# Design review: a minibinder against an oxidoreductase

Target oxidoreductase: MALKYDYSGRTAFVTGAASGMGLAAAEGFAQAGANVVLVDRNEEALRNEAKKLTDAGHRALAVVCDVSKEADVEQAVQRAVSEFGSLDVAFNNAGIQADALELAEVKLEDFDRMLSVNLRGVFTCMKYELAQMRKQGSGSIVNNSSLGGFVGVPGRAAYHAAKHGIHGLTKTAGLEYAAQGIRVNAVAPGIIDTPMVAGMKQAEKGVIEDMMRDVPIKRLGTAQEVAAAVLWLGSDAASFVVGHVIAVDGGYVAR

Starting minibinder: SKEEELKKIKEQKKKVKKLIRMLYDAMDKGEVDANEGDNLYIMLMRALQRVERREEEVEEELE

Co-folded model of the target and the binder:
């Protein structure tokens, strides 16, 4: 029997919420009864997804925000509190990607841009989320990492530095705020079955299947499986979990 | 035979490289979530590394 979480009366703040795992988490929080603040820089996609939630009877707010811009983040947190009265759980999921490039060839401006969203953006969200949560005496932050927070591959220096850095932020903030009733944890998703993966399966048979040899569970995960971990970490069911990064990856990093 | 095995390895390498190009194109167009893209890249690069290592081994056995 699956557990169900009751988020009634709570507000969930989700960045990168217009698509992917951020959207899956936002939908999960809504289905659990939360007020949901969907945050993304893609205005059209974000407003469309927020509208779907409100049309379905959920309380949802779209806030257009670039997490690399401190003023946008401060305003997004203020909007959440103004609209719903609190900020109880946050899923810091927004990120950008870049082409793979040998470390010695990476321009510093490209390195800085990657960090400005994928690391400093997470820090900035945590800064304003924690400022609000300490006023409340309660809260839960879930940061999104990746396999790149535990391992590396050639060509991904900035991205993997940012994801490894999120683990440090998670540990430090978790320790610092625990006595104030605030928990900080992270999820590290593995490879998830998405439209991109579906397209790859159609384009070249057998490659995705061969990749599963590196995944002990021998299948792709779902965005809903990641969202389930986020909902758990955000809930009172995880009340003794502090400063932890949980891999949701079918066993990939346990190897 | 080793020649047949090498041919299959080279075909697999081409498939993996094609998917890496698809991923780059999607990332350049902003059509893939950042975390989804990185995990795919990790897995595709490990698949490429594995096929290249196997290719090298079989080529050495044919020398």
């Amino acid at each position: 029997m699956a557990l169900k979480y009751d988020y009634s009366g709570r507000t969930a703040f989700v960045t990168g919420a217009a698509s992917g795992m951020g959207l899956a988490a936002a939908e999960g929080f809504a289905q659990a009864g939360a007020n949901v603040v969907l945050v993304d820089r893609n205005e059209e996609a974000l407003r469309n997804e927020a509208k779907k939630l409100t049309d379905a009877g959920h309380r949802a707010l779209a806030v257009v925000c670039d997490v690399s811009k401190e003023a946008d983040v401060e305003q997004a947190v203020q909007r959440a509190v103004s609209e719903f009265g609190s900020l109880d759980v946050a899923f810091n999921n927004a990120g950008i990607q870049a082409d793979a490039l040998e470390l010695a060839e990476v321009k510093l401006e490209d390195f800085d841009r990657m960090l400005s969203v994928n690391l400093r953006g997470v820090f900035t969200c945590m800064k304003y989320e924690l400022a609000q949560m300490r006023k409340q005496g309660s809260g839960s932050i879930v940061n999104n990492s990746s396999l790149g927070g535990f391992v590396g591959v050639p060509g991904r220096a900035a991205y993997h530095a940012a994801k490894h850095g999120i683990h440090g932020l998670t540990k430090t903030a978790g320790l610092e705020y625990a006595a104030q009733g605030i928990r900080v944890n992270a999820v590290a998703p593995g490879i998830i079955d998405t439209p991109m993966v579906a397209g790859m399966k159609q384009a070249e048979k057998g490659v995705i299947e061969d990749m599963m040899r590196d995944v002990p569970i021998k299948r792709l995960g779902t965005a809903q499986e990641v969202a389930a971990a986020v909902l758990w970490l955000g809930s009172d069911a995880a009340s003794f979990v502090v400063g932890h990064v949980i891999a949701v990856d079918g066993g990939y990093v346990a190897r | 035979s080793k020649e047949e095995e090498l041919k299959k390895i080279k075909e697999q390498k081409k498939k993996v490289k094609k998917l890496i190009r698809m991923l780059y194109d999607a990332m350049d167009k902003g059509e893939v979530d950042a975390n989804e893209g990185d995990n795919l890249y990790i897995m595709l690069m490990r698949a490429l590394q594995r096929v290249e290592r196997r290719e090298e081994e079989v080529e050495e056995e044919l020398e």

All structures and outcomes here were computed, with each verdict resting on a predicted interface score and none on an experiment.

## Helix 2 and the target's Val153 and Asp210 regions

The first mutant changed binder tyrosine 41 to valine and arginine 50 to asparagine, and came out behind the starting design in the prediction. Tyr41 had rested against the target's Ala100, Val153 and Arg156, whereas valine reached only Arg156. Asn50 gave up arginine's salt bridges to target Asp210 and Asp214. Either shortened side chain could have been responsible.

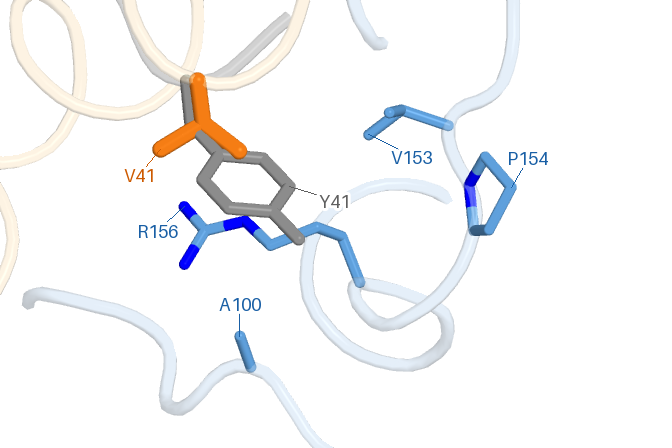
Tyrosine 41 to valine, with the old side chain in gray, the new one in orange, and target Ala100, Val153, Pro154 and Arg156 in blue. Here and below, any dashes link polar atoms that lie close in one sampled model; the discussion ignores those that don't recur across predictions.

Substituting alanine 47 to tyrosine left the prediction about level. Alanine had only grazed target Met211, while tyrosine lay against it and hydrogen-bonded to Asp210. Binder Arg46 lost its hydrogen bond to target Tyr252, which may have offset the gain. The starting sequence remained the working design.

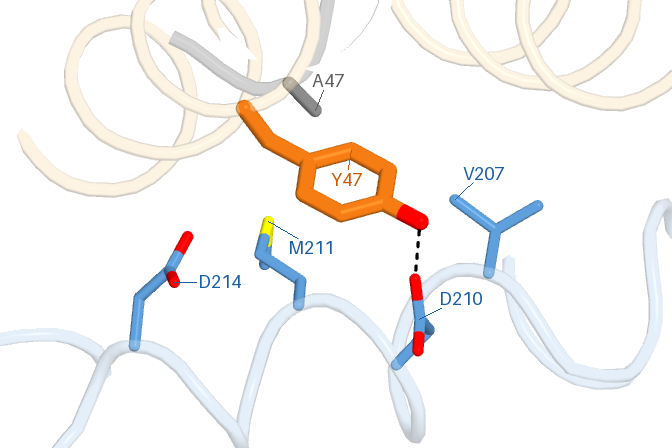
Alanine 47 to tyrosine, beside target Val207, Asp210, Met211 and Asp214.

The next mutant combined tyrosine 24 to isoleucine, aspartate 38 to leucine, asparagine 39 to leucine and arginine 46 to leucine, and the predicted effect was negative. Binder Asp38 had formed a salt bridge with target Arg156 and a hydrogen bond with His160, and binder Asn39 had hydrogen-bonded to the target backbone at Leu147, Pro189 and Gly190. Leucines occupied both sites without making those bonds, probably leaving polar groups unsatisfied. The other substitutions lost contact with target Ala100 and the bond to Tyr252, so the cost may have been shared.

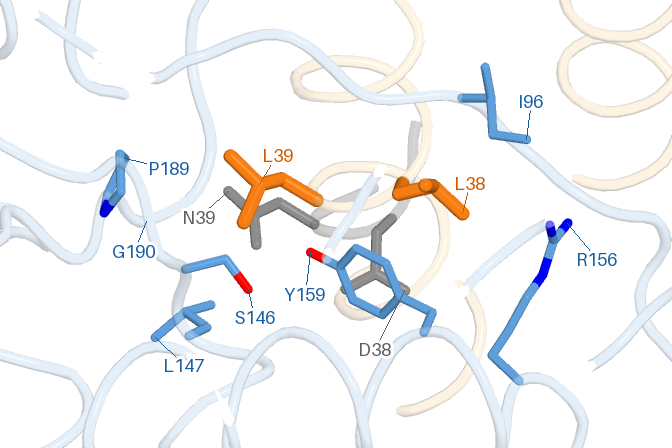
Asparagine 39 to leucine and aspartate 38 to leucine, among target Ser146, Leu147, Arg156, Tyr159, Pro189 and Gly190.

With alanine 26 to leucine, isoleucine 42 to valine, arginine 46 to glutamate and arginine 50 to leucine, the modelled interaction got much weaker. Binder Leu26 still met target Met196, but Val42 no longer reached the target's Leu147 or His160. Glu46 gained a salt bridge to target Arg255, while Leu50 lost those to Asp210 and Asp214. As in the first mutant, removing Arg50 accompanied a decline, which suggested that this acidic patch favors a positive partner.

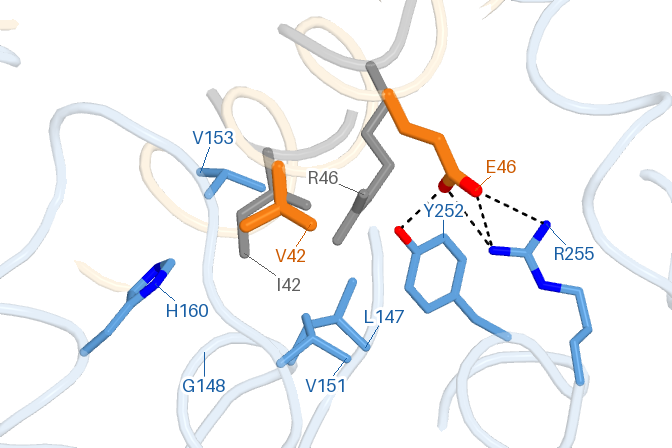
Isoleucine 42 to valine and arginine 46 to glutamate, with target Leu147, Val153, His160, Tyr252 and Arg255.

## The target surface from Ile191 to Met211

A mutant carrying leucine 19 to phenylalanine, methionine 22 to lysine, tyrosine 24 to histidine and methionine 43 to arginine was far inferior by the score. Binder Phe19 kept leucine's partners, but Lys22 left target Met200 and Ala203, and His24 hardly reached target Ala100. Arg43 placed a charge among the target's Ile191, Met211, Val215 and Tyr252. Replacing methionines with charged residues on this largely nonpolar surface was a plausible cause.

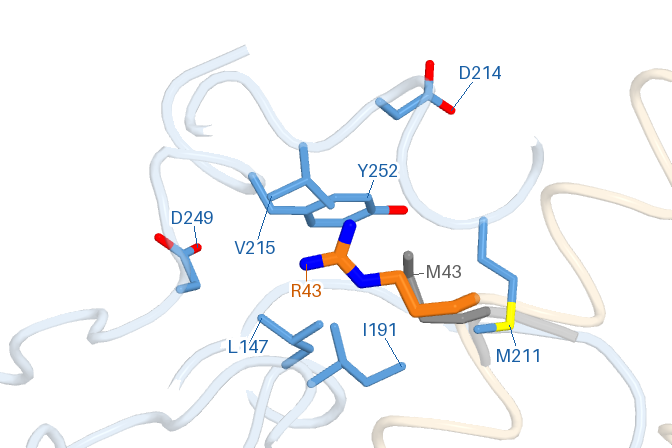
Methionine 43 to arginine, near target Ile191, Met211, Val215 and Tyr252.

Changing glutamate 36 to isoleucine had an essentially neutral predicted effect. This residue, early in binder helix 2, exchanged a hydrogen bond to target Thr194 for added nonpolar contact with Met21 and Ile192, apparently an even trade.

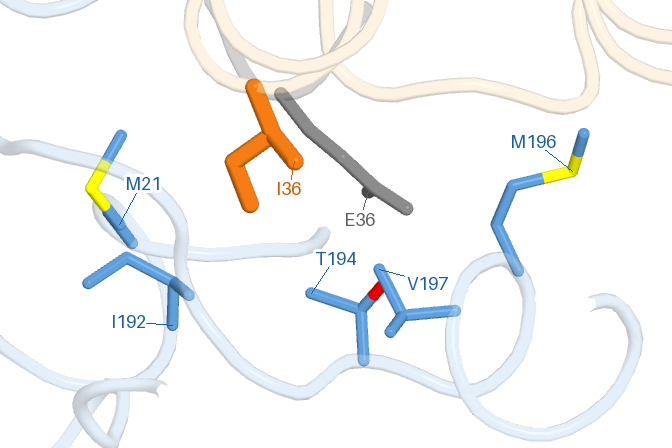
Glutamate 36 to isoleucine, with target Met21, Ile192 and Thr194.

## The polar site around binder positions 38 and 39

Together, aspartate 38 to glutamine and asparagine 39 to phenylalanine were predicted to destabilize the complex greatly. The binder could not be placed reliably, so there were no new contacts to interpret. Glutamine lacks the charge that had paired with target Arg156, and a bulky phenyl ring cannot reproduce asparagine's hydrogen bonds.

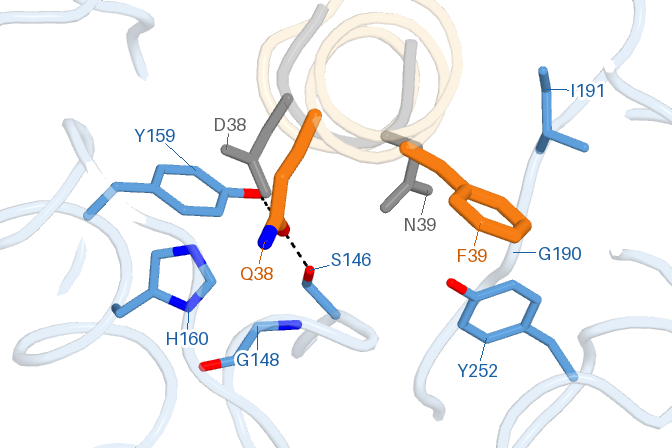
Asparagine 39 to phenylalanine and aspartate 38 to glutamine, with target Ser146, Tyr159, His160, Gly190 and Ile191.

The pairing of leucine 23 to lysine with asparagine 39 to lysine came out far behind in the prediction. Again the binder's position was uncertain. Leu23 had touched target Met196, a poor partner for a charge, and lysine probably could not mimic the short amide at binder position 39. Every mutant that replaced Asn39 fell behind, although none changed it alone.

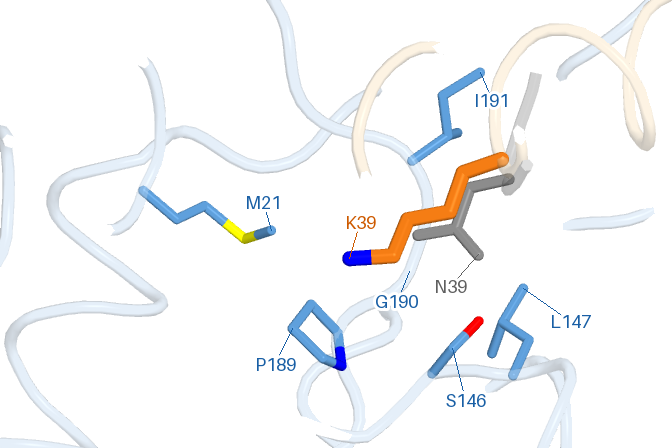
Asparagine 39 to lysine, with target Ser146, Leu147, Pro189 and Gly190.

## Helix 1 along the target's Met200 helix

Leucine 19 to methionine made little difference to the score. Both side chains lay against target Met200, Glu204 and Val207, as might be expected of nonpolar residues of similar size.

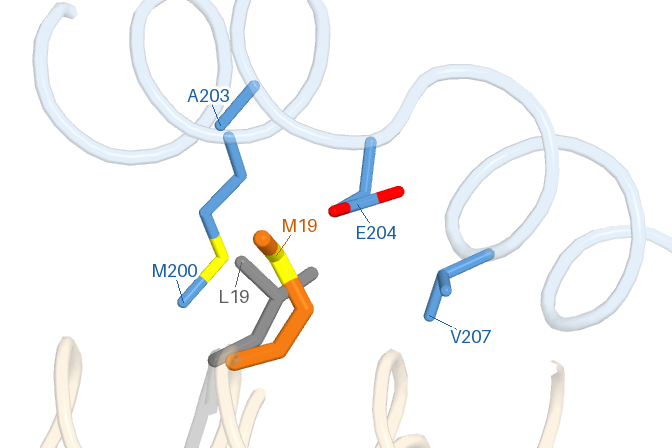
Leucine 19 to methionine, beside target Met200, Ala203, Glu204 and Val207.

When leucine 19 to phenylalanine was joined by tyrosine 24 to tryptophan, alanine 26 to tryptophan and arginine 46 to tyrosine, the modelled interaction got weaker. The rings added contacts with target Ile208, Asp99, Gly152 and Val153. However, binder Lys18, Met22 and Leu23 lost their packing against target Glu204, Ala203 and Met196, respectively. The extra bulk may have shifted helix 1.

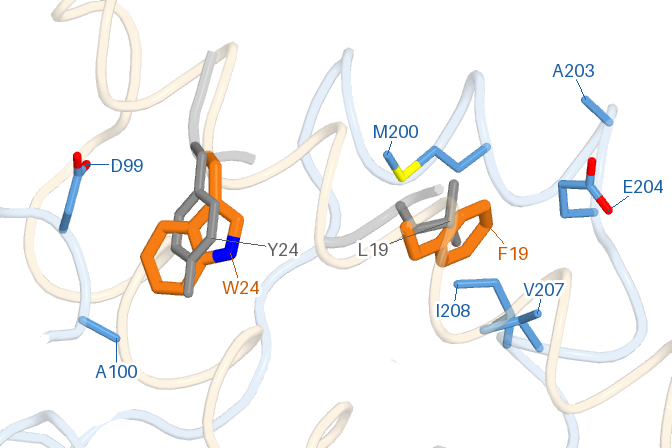
Leucine 19 to phenylalanine and tyrosine 24 to tryptophan, with target Asp99, Ala100, Met200, Glu204, Val207 and Ile208.

## The start and middle of helix 2

The mutant with alanine 34 to proline and methionine 43 to glycine came out ahead in the prediction and became the working design. Pro34 preserved alanine's contacts with target Gly95, Ile96 and Gln97, including backbone hydrogen bonds to Gln97 and Tyr159. Gly43 surrendered most of methionine's packing, while binder Asn35 gained a bond to the backbone of target Asn93. Proline often suits the start of a helix, and glycine may have let this one settle differently, but their contributions were not separated.

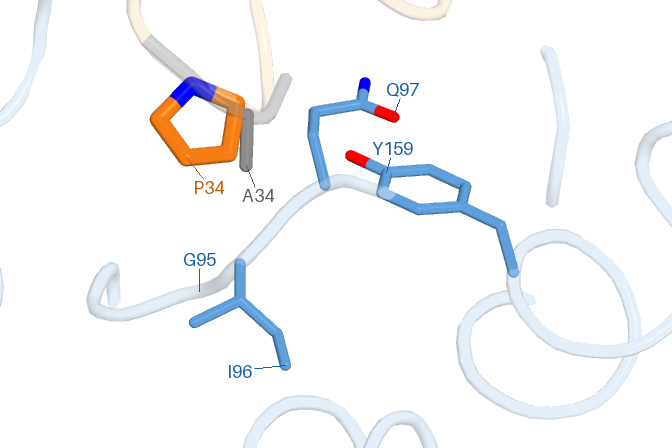
Alanine 34 to proline, against target Gly95, Ile96, Gln97 and Tyr159.

On this background, isoleucine 42 to valine scored about the same and was not kept. Valine retained target Leu147 and Val153 but lost His160. That tolerance suggested it had not been the main problem in the earlier mutant containing it, though the background differed.

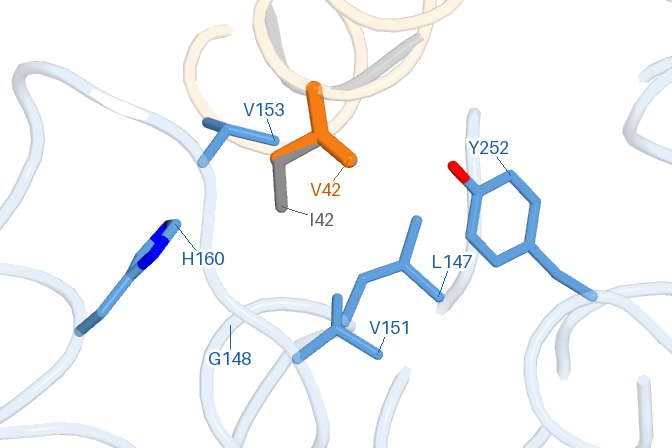
Isoleucine 42 to valine, with target Leu147, Val153 and His160.

## Early helix 1 and the site at target Lys163

Valine 16 to threonine was predicted to stabilize the complex, and it entered the working design. Both residues touched target Val207, so the local contact did not explain the gain. Nearby, binder Gln12 acquired a hydrogen bond to the backbone of target Gly206 and binder Leu19 reached target Ile208, perhaps reflecting a small adjustment of helix 1.

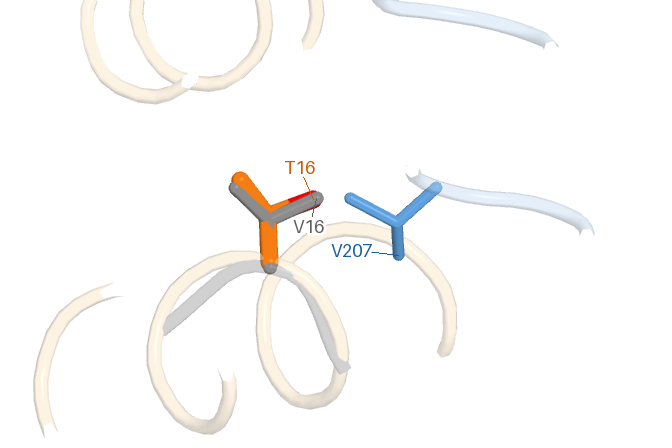
Valine 16 to threonine, beside target Val207.

For asparagine 35 to aspartate, the prediction was essentially unchanged. Asparagine had touched target Met21 and hydrogen-bonded to Asn93, Tyr159 and Lys163. Aspartate bonded to target Asn144 and Tyr159 and formed a salt bridge with Lys163. One polar network seemed as good as the other, and the working design kept Asn35.

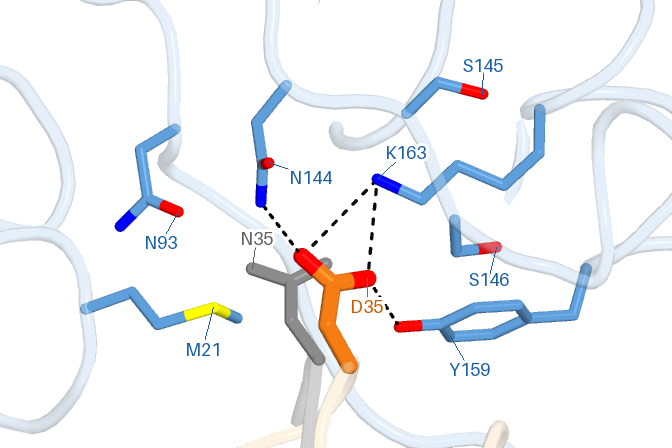
Asparagine 35 to aspartate, among target Met21, Asn93, Asn144, Tyr159 and Lys163.

Combining methionine 22 to arginine with asparagine 35 to aspartate also gave a level score, and neither was adopted. Binder Asp35 repeated its bonds, while Arg22 only brushed target Met196 and Met200, where methionine had rested. Close packing at position 22 therefore appeared dispensable here.

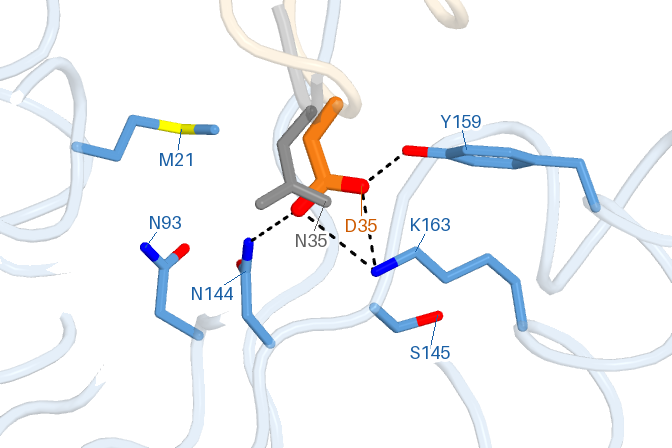
Asparagine 35 to aspartate in the double mutant, with target Asn93, Asn144, Tyr159 and Lys163.

The substitution of lysine 15 to tyrosine had a negative predicted effect. The ring still lay against target Glu204, but binder Lys18 lost its packing on that residue. Removing a positive charge beside the glutamate may also have mattered, although Lys15 had shown no salt bridge.

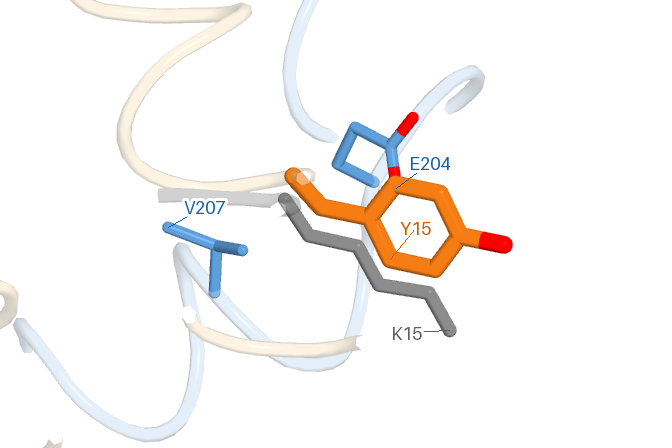
Lysine 15 to tyrosine, near target Glu204 and Val207.

A mutant with glutamine 12 to methionine, leucine 19 to alanine, asparagine 35 to aspartate and arginine 46 to phenylalanine was superior by the score and became the working design. Met12 traded a hydrogen bond to the target backbone for contact with Val207 and Asp210. Phe46 likewise gave up a bond to target Gly152 and spread across Val151, Val153 and Tyr252. Ala19 kept only target Met200, and Asp35 again paired with target Lys163. Since Asp35 had been neutral alone, the gain probably involved the other substitutions, whether through new packing or reduced bulk at position 19.

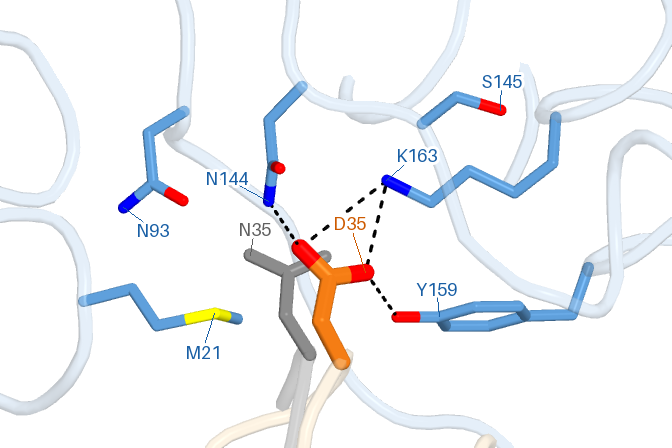
Asparagine 35 to aspartate in the quadruple mutant, with target Asn93, Asn144, Tyr159 and Lys163.

## The whole interface

That last mutant was the best design overall and came out far ahead of the start in the prediction, with a confidently modelled interface. It carried Met12, Thr16, Ala19, Pro34, Asp35, Gly43 and Phe46.

Final design: SKEEELKKIKEMKKKTKKAIRMLYDAMDKGEVDPDEGDNLYIGLMFALQRVERREEEVEEELE

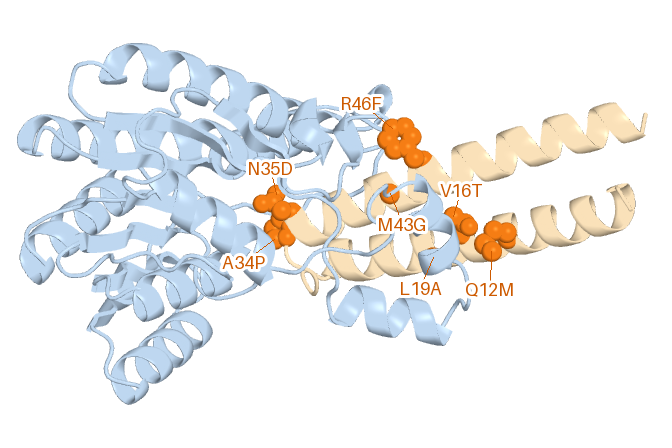
The final complex, with the target in pale blue, the binder in pale orange, and side chains that differ from the start as orange spheres.

The predictions favored a polar center on binder helix 2: a short amide at 39 for the target backbone, an acid at 38 for target Arg156 and His160, and asparagine or aspartate at 35 for target Tyr159 and Lys163. Around it they favored tyrosine at 41, a branched nonpolar residue at 42, and arginine at 50 facing target Asp210 and Asp214. Pro34 with Gly43, and Phe46, were supported only in combinations. Binder Leu40 and Leu44 covered the nonpolar surface around target Met211 but were never varied.

On binder helix 1, the predictions favored threonine over valine at 16 and lysine over tyrosine at 15, each tested alone. The best design also placed Met12 against target Val207, Ala19 against target Met200, Leu23 and Ala26 against target Met196, and Tyr24 against target Ala100.

The changes to avoid, inferred from combined substitutions, were replacing binder Asp38, Asn39 or Arg50, shrinking Tyr41, putting a positive charge at 23 or 43, and loading helix 1 with several large rings. Added contacts alone did not reliably strengthen the modelled interaction.